The target is the fructose-specific IIA component of a bacterial PTS system.

Target sequence: MIVSEEQLFLNQHLSTKAEVLAFIADKAAEIGITTNSAQVERDLWAREKEYATAVQQLIAIPHAKTEAISEAKLLFIRLVDPIDWESNEGFQAQAIFAILVPASEASQQHLKILSSVAVNLLEEAFQEQILTIQTEHELMNYLKDNLEGELI

Starting binder: QNREELKELFNEAMEEIEEEIRELEEALAELEEDDDDDEDEVDELEELIEQKKRLKNFLKGDYKWFLSNQ

All structures and outcomes here come from computation, so better or worse binding is a prediction and never a measured affinity.

The predicted verdict on the binder's leucine 9 to isoleucine and glutamate 16 to lysine is improved binding. Both sit in the first helix and extend their reach: Ile9 adds target Leu111 to its contact with Lys112, and Lys16 adds target Leu122 to Val119. Fuller coverage of these hydrophobic residues may help, though neither substitution is tested alone. Both are carried forward.

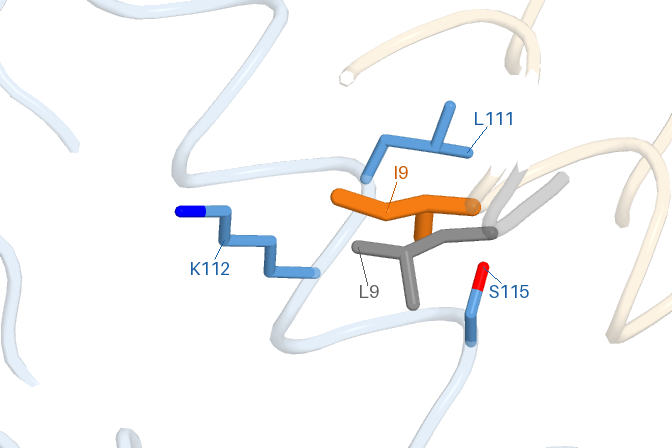
Leucine 9 to isoleucine beside target Leu111, Lys112 and Ser115, with the old side chain gray, the new one orange and target residues blue. Throughout, dashed lines are the polar contacts of just the one model drawn; the discussion ignores those that don't recur across predictions.

Consider asparagine 2 to aspartate, which is expected to leave binding about the same. Near the start of the first helix, the asparagine only grazes target Gln108, and the aspartate finds no lasting partner. There seems little to lose here, and Asn2 stays.

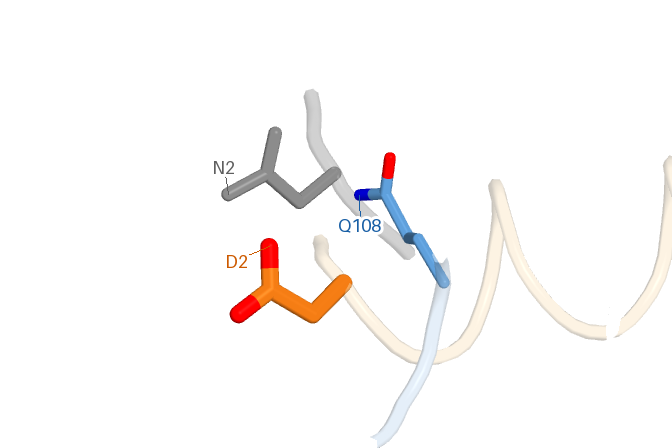
Asparagine 2 to aspartate, with target Gln108.

With leucine 6 to serine and arginine 54 to histidine, the modelled interaction is strengthened. Ser6 gives up target Ser107 but stays against Gln108 and Leu111, and hydrogen bonds to the Gln108 backbone. In the second helix, Arg54 rests only on target Phe91, whereas His54 also reaches Val55 and Glu89 and hydrogen bonds to the Ala54 backbone. The compact ring may fit these loops better, but either substitution could be responsible. This becomes the best design so far.

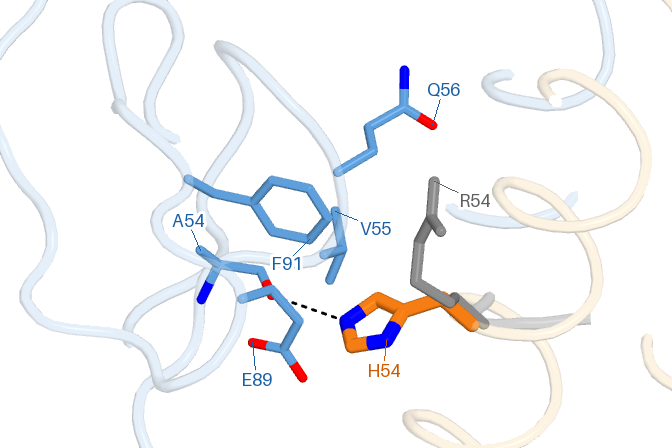
Arginine 54 to histidine among target Ala54, Val55, Gln56, Glu89 and Phe91.

For glutamine 51 to methionine with leucine 55 to isoleucine, the computed verdict is essentially unchanged binding. Met51 still lies against target Gln56 but loses the hydrogen bonds to it and Gln127. Ile55 extends from target Ala118 to Leu121 and Leu122. Added packing may offset lost polar contacts, and neither is kept.

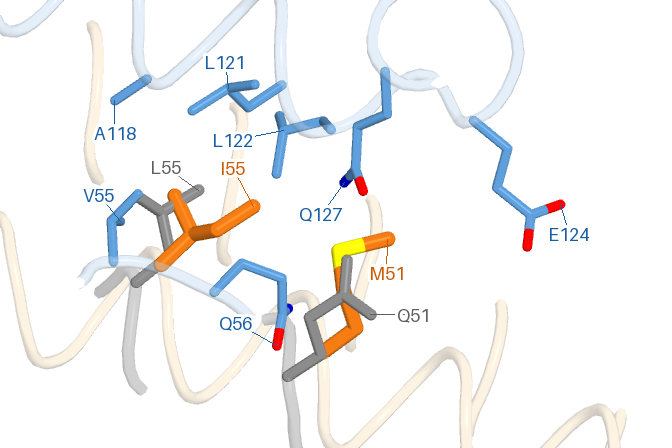
Leucine 55 to isoleucine and glutamine 51 to methionine, with target Gln56, Ala118, Leu121, Leu122 and Gln127.

Take asparagine 2 to threonine, which makes little difference to predicted binding. Both small polar side chains lean on target Gln108, so the swap offers nothing new and is dropped.

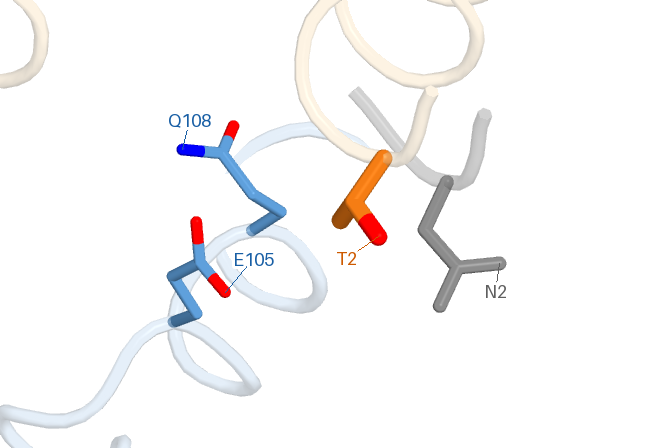
Asparagine 2 to threonine near target Glu105 and Gln108.

In the design with lysine 16 to methionine and tyrosine 63 to methionine, the predicted interaction is preserved. The methionines take over the existing contacts, with target Val119 and Leu111 respectively. Nonpolar packing apparently suffices, without the lysine's charge or the tyrosine's ring. The best design so far stands.

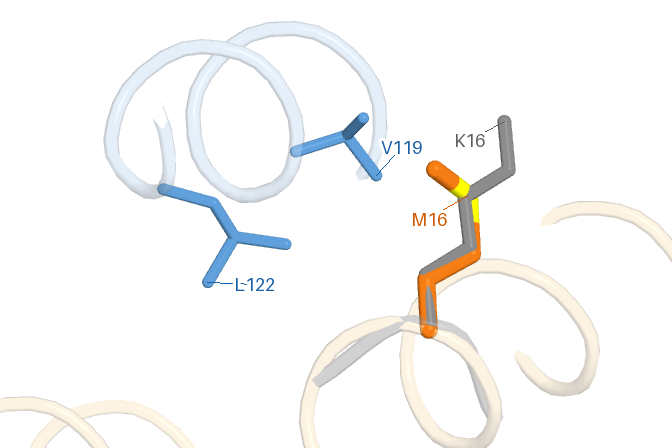
Lysine 16 to methionine beside target Val119 and Leu122.

The verdict on histidine 54 to phenylalanine with phenylalanine 66 to isoleucine is much the same predicted binding. Phe54 keeps the histidine's packing partners but cannot hydrogen bond to target Ala54. Ile66, late in the second helix, leaves target His63 and Ala106, picks up Leu111, and bonds to Lys65 through its own backbone. Gains and losses may cancel, and the pair is set aside.

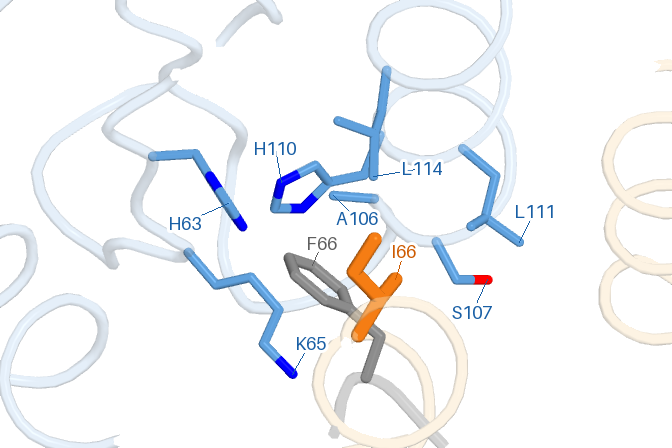
Phenylalanine 66 to isoleucine, with target His63, Lys65, Ala106, Ser107, His110 and Leu111.

Consider aspartate 62 to proline with phenylalanine 66 to leucine, which greatly worsens modelled binding. Asp62 forms a salt bridge with target Arg47 and hydrogen bonds to His63, His110 and, through its backbone, Tyr51. Pro62 merely touches target Leu111 and Leu114, while Leu66 trades the phenylalanine's broad footprint for Gln108 and Leu111. Proline also lacks the amide hydrogen a helix needs, so distortion may compound these losses. Both are discarded.

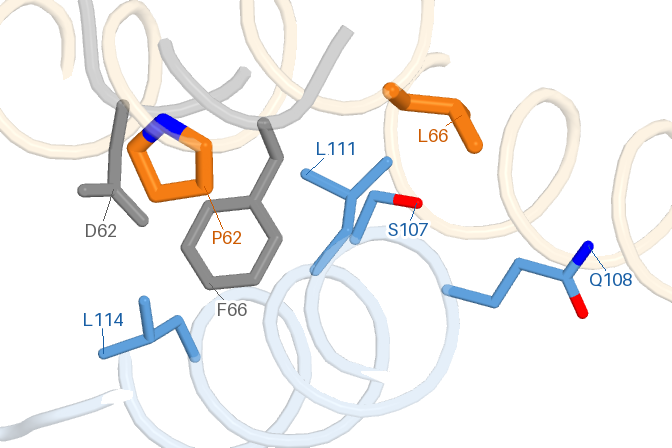
Aspartate 62 to proline and phenylalanine 66 to leucine, with the old binder overlaid on the new pose beside target Ser107, Gln108, Leu111 and Leu114.

With phenylalanine 58 to methionine and tyrosine 63 to valine, the predicted interaction is weakened. Phe58, midway along the second helix, spans target Tyr51, Thr53, Val55 and Leu114. Met58 gains Ile61 but loses Tyr51 and Leu114 from that set. Since Val63 still meets target Leu111, the missing ring at 58 is the likelier cause. Neither is retained.

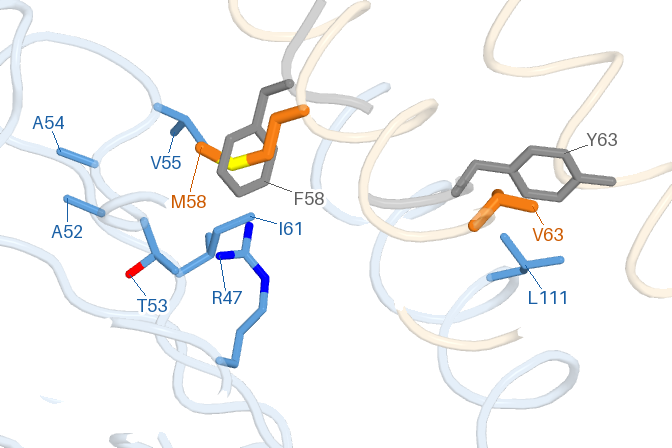
Phenylalanine 58 to methionine and tyrosine 63 to valine, with target Thr53, Val55, Ile61 and Leu111.

For glutamate 20 to glutamine with glutamine 70 to methionine, the computed verdict is no real change in binding. Gln20 stays on target Leu122 and removes a negative charge from beside Glu123, while Met70, at the binder's tail, finds target Ser107. Both look sensible chemically, yet together they bring no clear gain and are left behind.

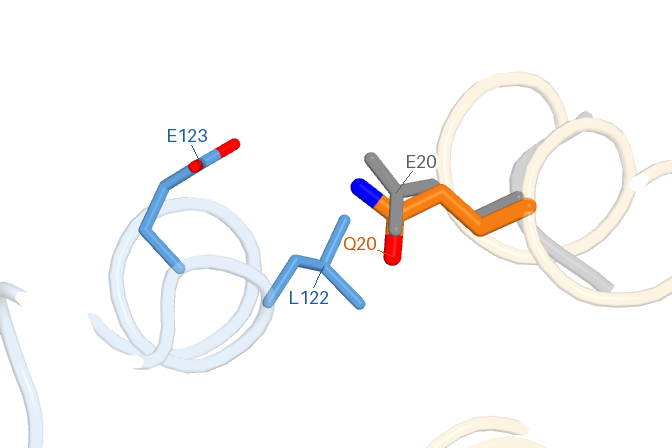
Glutamate 20 to glutamine beside target Leu122 and Glu123.

Now take phenylalanine 58 to isoleucine with tyrosine 63 to phenylalanine, which is predicted to worsen binding sharply. Ile58 holds on to target Val55 alone, and the backbone hydrogen bonds from binder Gly61 and Asp62 to target Tyr51 disappear. Phe63 meets target Leu111 just as the tyrosine does. Suspicion again falls on position 58, where a short, branched side chain probably cannot fill the ring's space. The pair is dropped.

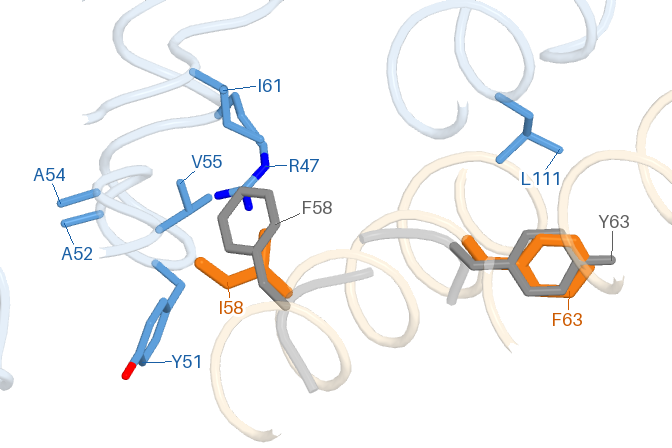
Phenylalanine 58 to isoleucine and tyrosine 63 to phenylalanine, with target Tyr51, Val55, Ile61 and Leu111.

In the glutamate 20 to asparagine design, the modelled interaction is strengthened. Asn20 keeps target Leu122 and ends the like-charge encounter with Glu123. Glutamine does that too without benefit, albeit alongside another substitution, so charge is probably not the whole explanation. The shorter side chain may let the first helix settle differently: binder Glu5 replaces Ser6 as the hydrogen-bond partner of target Gln108. This is now the best design so far.

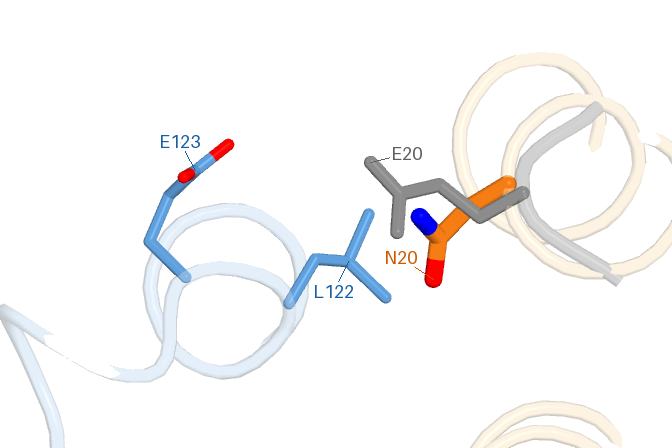
Glutamate 20 to asparagine beside target Leu122 and Glu123.

The predicted verdict on glutamine 51 to glutamate with lysine 52 to arginine is roughly unchanged binding. Glu51 still rests on target Gln56, and Arg52 reproduces the lysine's packing and hydrogen bond to the backbone of target Leu122. With the same jobs done in the same way, neither is adopted.

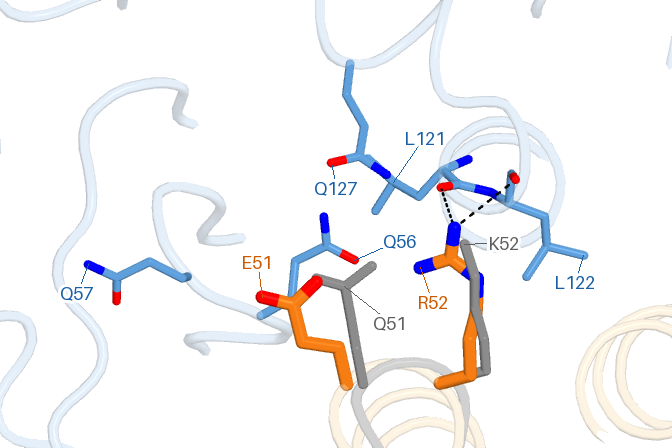
Lysine 52 to arginine and glutamine 51 to glutamate, with target Gln56, Leu121 and Leu122.

Consider glutamine 51 to asparagine with aspartate 62 to methionine, which reduces predicted binding. The shorter Asn51 slips off target Gln56 and only brushes Phe91. Met62 lies against target His63 and Leu114 but forfeits the aspartate's salt bridge and hydrogen bonds, probably with too little packing in return. Both are discarded.

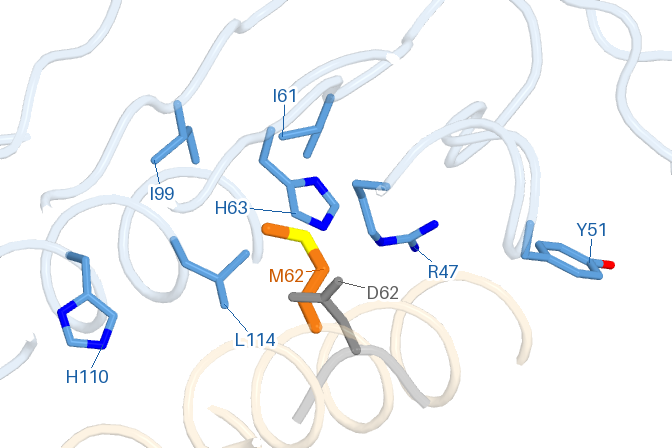
Aspartate 62 to methionine, with target Arg47, Tyr51, His63, His110 and Leu114.

With asparagine 2 to arginine and aspartate 62 to tyrosine, the computed interaction grows stronger. Where the asparagine hardly meets the target, Arg2 lies along Ala106 and Gln108 and hydrogen bonds to the Ala106 backbone. Tyr62 also sacrifices the salt bridge to target Arg47, but it nestles among His63, Ile99, His110, Leu111 and Leu114 and keeps a hydrogen bond to His110. A large ring with a polar tip plausibly suits this mixed pocket, though the arginine may share the credit. Both enter the best design so far.

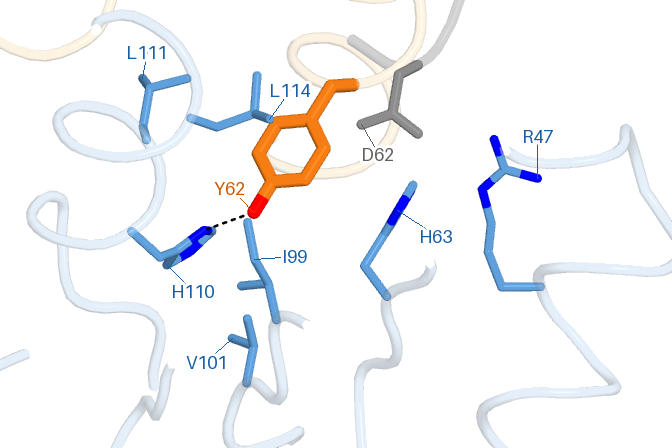
Aspartate 62 to tyrosine among target Arg47, His63, Ile99, His110, Leu111 and Leu114.

For tyrosine 62 to glutamine with tryptophan 65 to leucine, the verdict is much weaker predicted binding. Gln62 manages only a hydrogen bond to target His63 and contact with Leu114. Trp65 covers target His63, Ala64, Lys65 and Val101, whereas Leu65 just skims Glu50. Removing both rings probably leaves this surface poorly filled, though their separate costs are unknown. The aromatics stay.

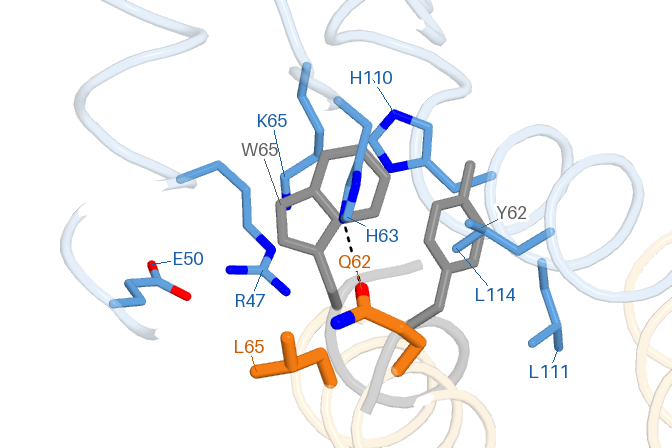
Tyrosine 62 to glutamine and tryptophan 65 to leucine, with target Glu50, His63, Lys65, His110 and Leu114.

Take leucine 59 to valine, which is expected to leave binding about where it is. The leucine makes only glancing contact with target Leu114 and Ser115. The valine sits more firmly on Leu114, but binder Phe58 loses target His63, perhaps cancelling the gain. Leu59 remains.

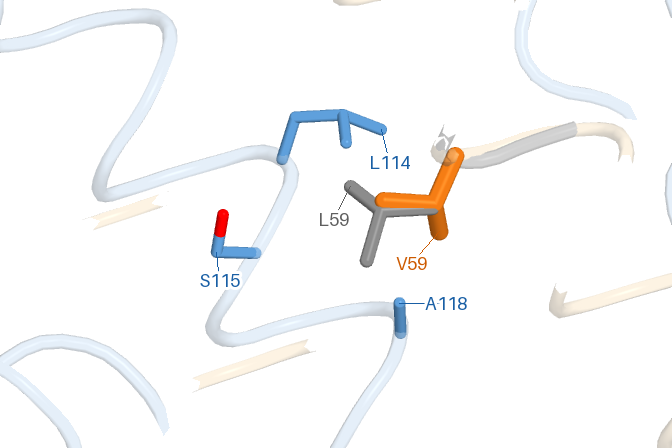
Leucine 59 to valine near target Leu114, Ser115 and Ala118.

In the design with alanine 13 to valine and phenylalanine 66 to isoleucine, the modelled interaction is weakened. Val13, in the first helix, adds target Val119 to Ser115, while Ile66 keeps His110 but loses Gln108 and Leu111. Binder Glu5 also loses its salt bridge to target Lys112. Isoleucine is tolerated at 66 in the earlier pairing, so the ring may matter more beside Tyr62, or the valine may crowd the interface. Neither is kept.

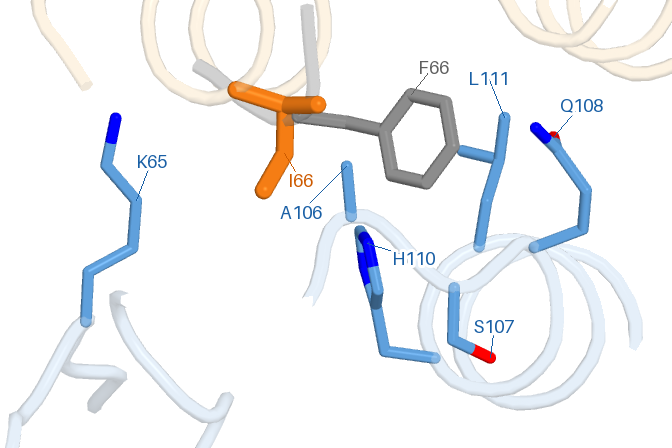
Phenylalanine 66 to isoleucine, with target Gln108, His110 and Leu111.

The computed verdict on leucine 55 to alanine is reduced binding. Leu55 rests on target Ala118 and Leu121, which the alanine fails to reach, and binder Lys52 loses its hydrogen bond to the Leu121 backbone. Given that isoleucine is tolerated here, the position seems to need hydrophobic bulk. The leucine stays.

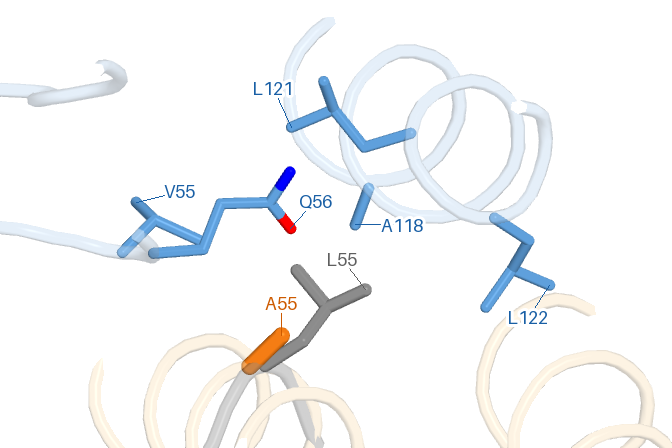
Leucine 55 to alanine, with target Val55, Gln56, Ala118, Leu121 and Leu122.

The best design overall is the one that introduces Arg2 and Tyr62, on top of Ser6, Ile9, Lys16, Asn20 and His54. It is predicted to bind far better than the starting binder, with a confidently modelled interface.

Final sequence: QRREESKEIFNEAMEKIEENIRELEEALAELEEDDDDDEDEVDELEELIEQKKHLKNFLKGYYKWFLSNQ

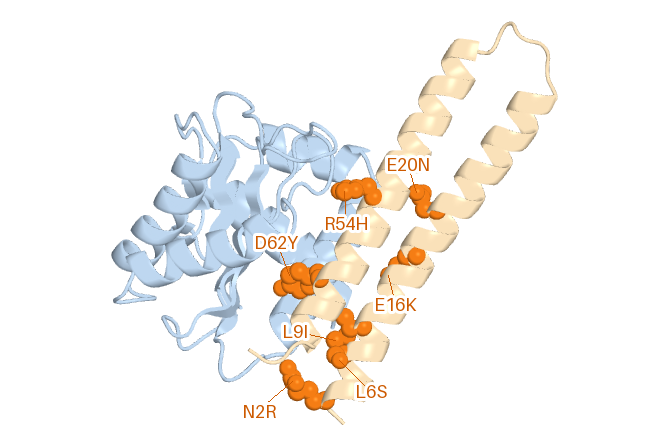
The whole final complex, with the target pale blue, the binder pale orange and side chains that differ from the start as orange spheres.

The predictions favor a binder whose second helix carries the interface on large side chains. They point to phenylalanine at 58 against target Thr53, Val55 and Ile61, tyrosine at 62 between target His63, Ile99 and His110, and tryptophan at 65 over target Ala64 and Val101, with phenylalanine the safer choice at 66. Position 55 wants leucine or isoleucine against target Ala118 and Leu121, and position 54 does well with a ring beside target Phe91.

Along the first helix, the favored design has arginine at 2 reaching the target Ala106 backbone, serine at 6 by target Gln108, isoleucine at 9 on target Leu111, a long side chain at 16 on target Val119, and a short neutral amide at 20 near target Glu123. Binder positions 59 and 63 appear more forgiving. The models argue against shrinking 55, putting proline at 62, or exchanging the rings at 58, 62 and 65 for smaller side chains, although much of this evidence comes from paired substitutions.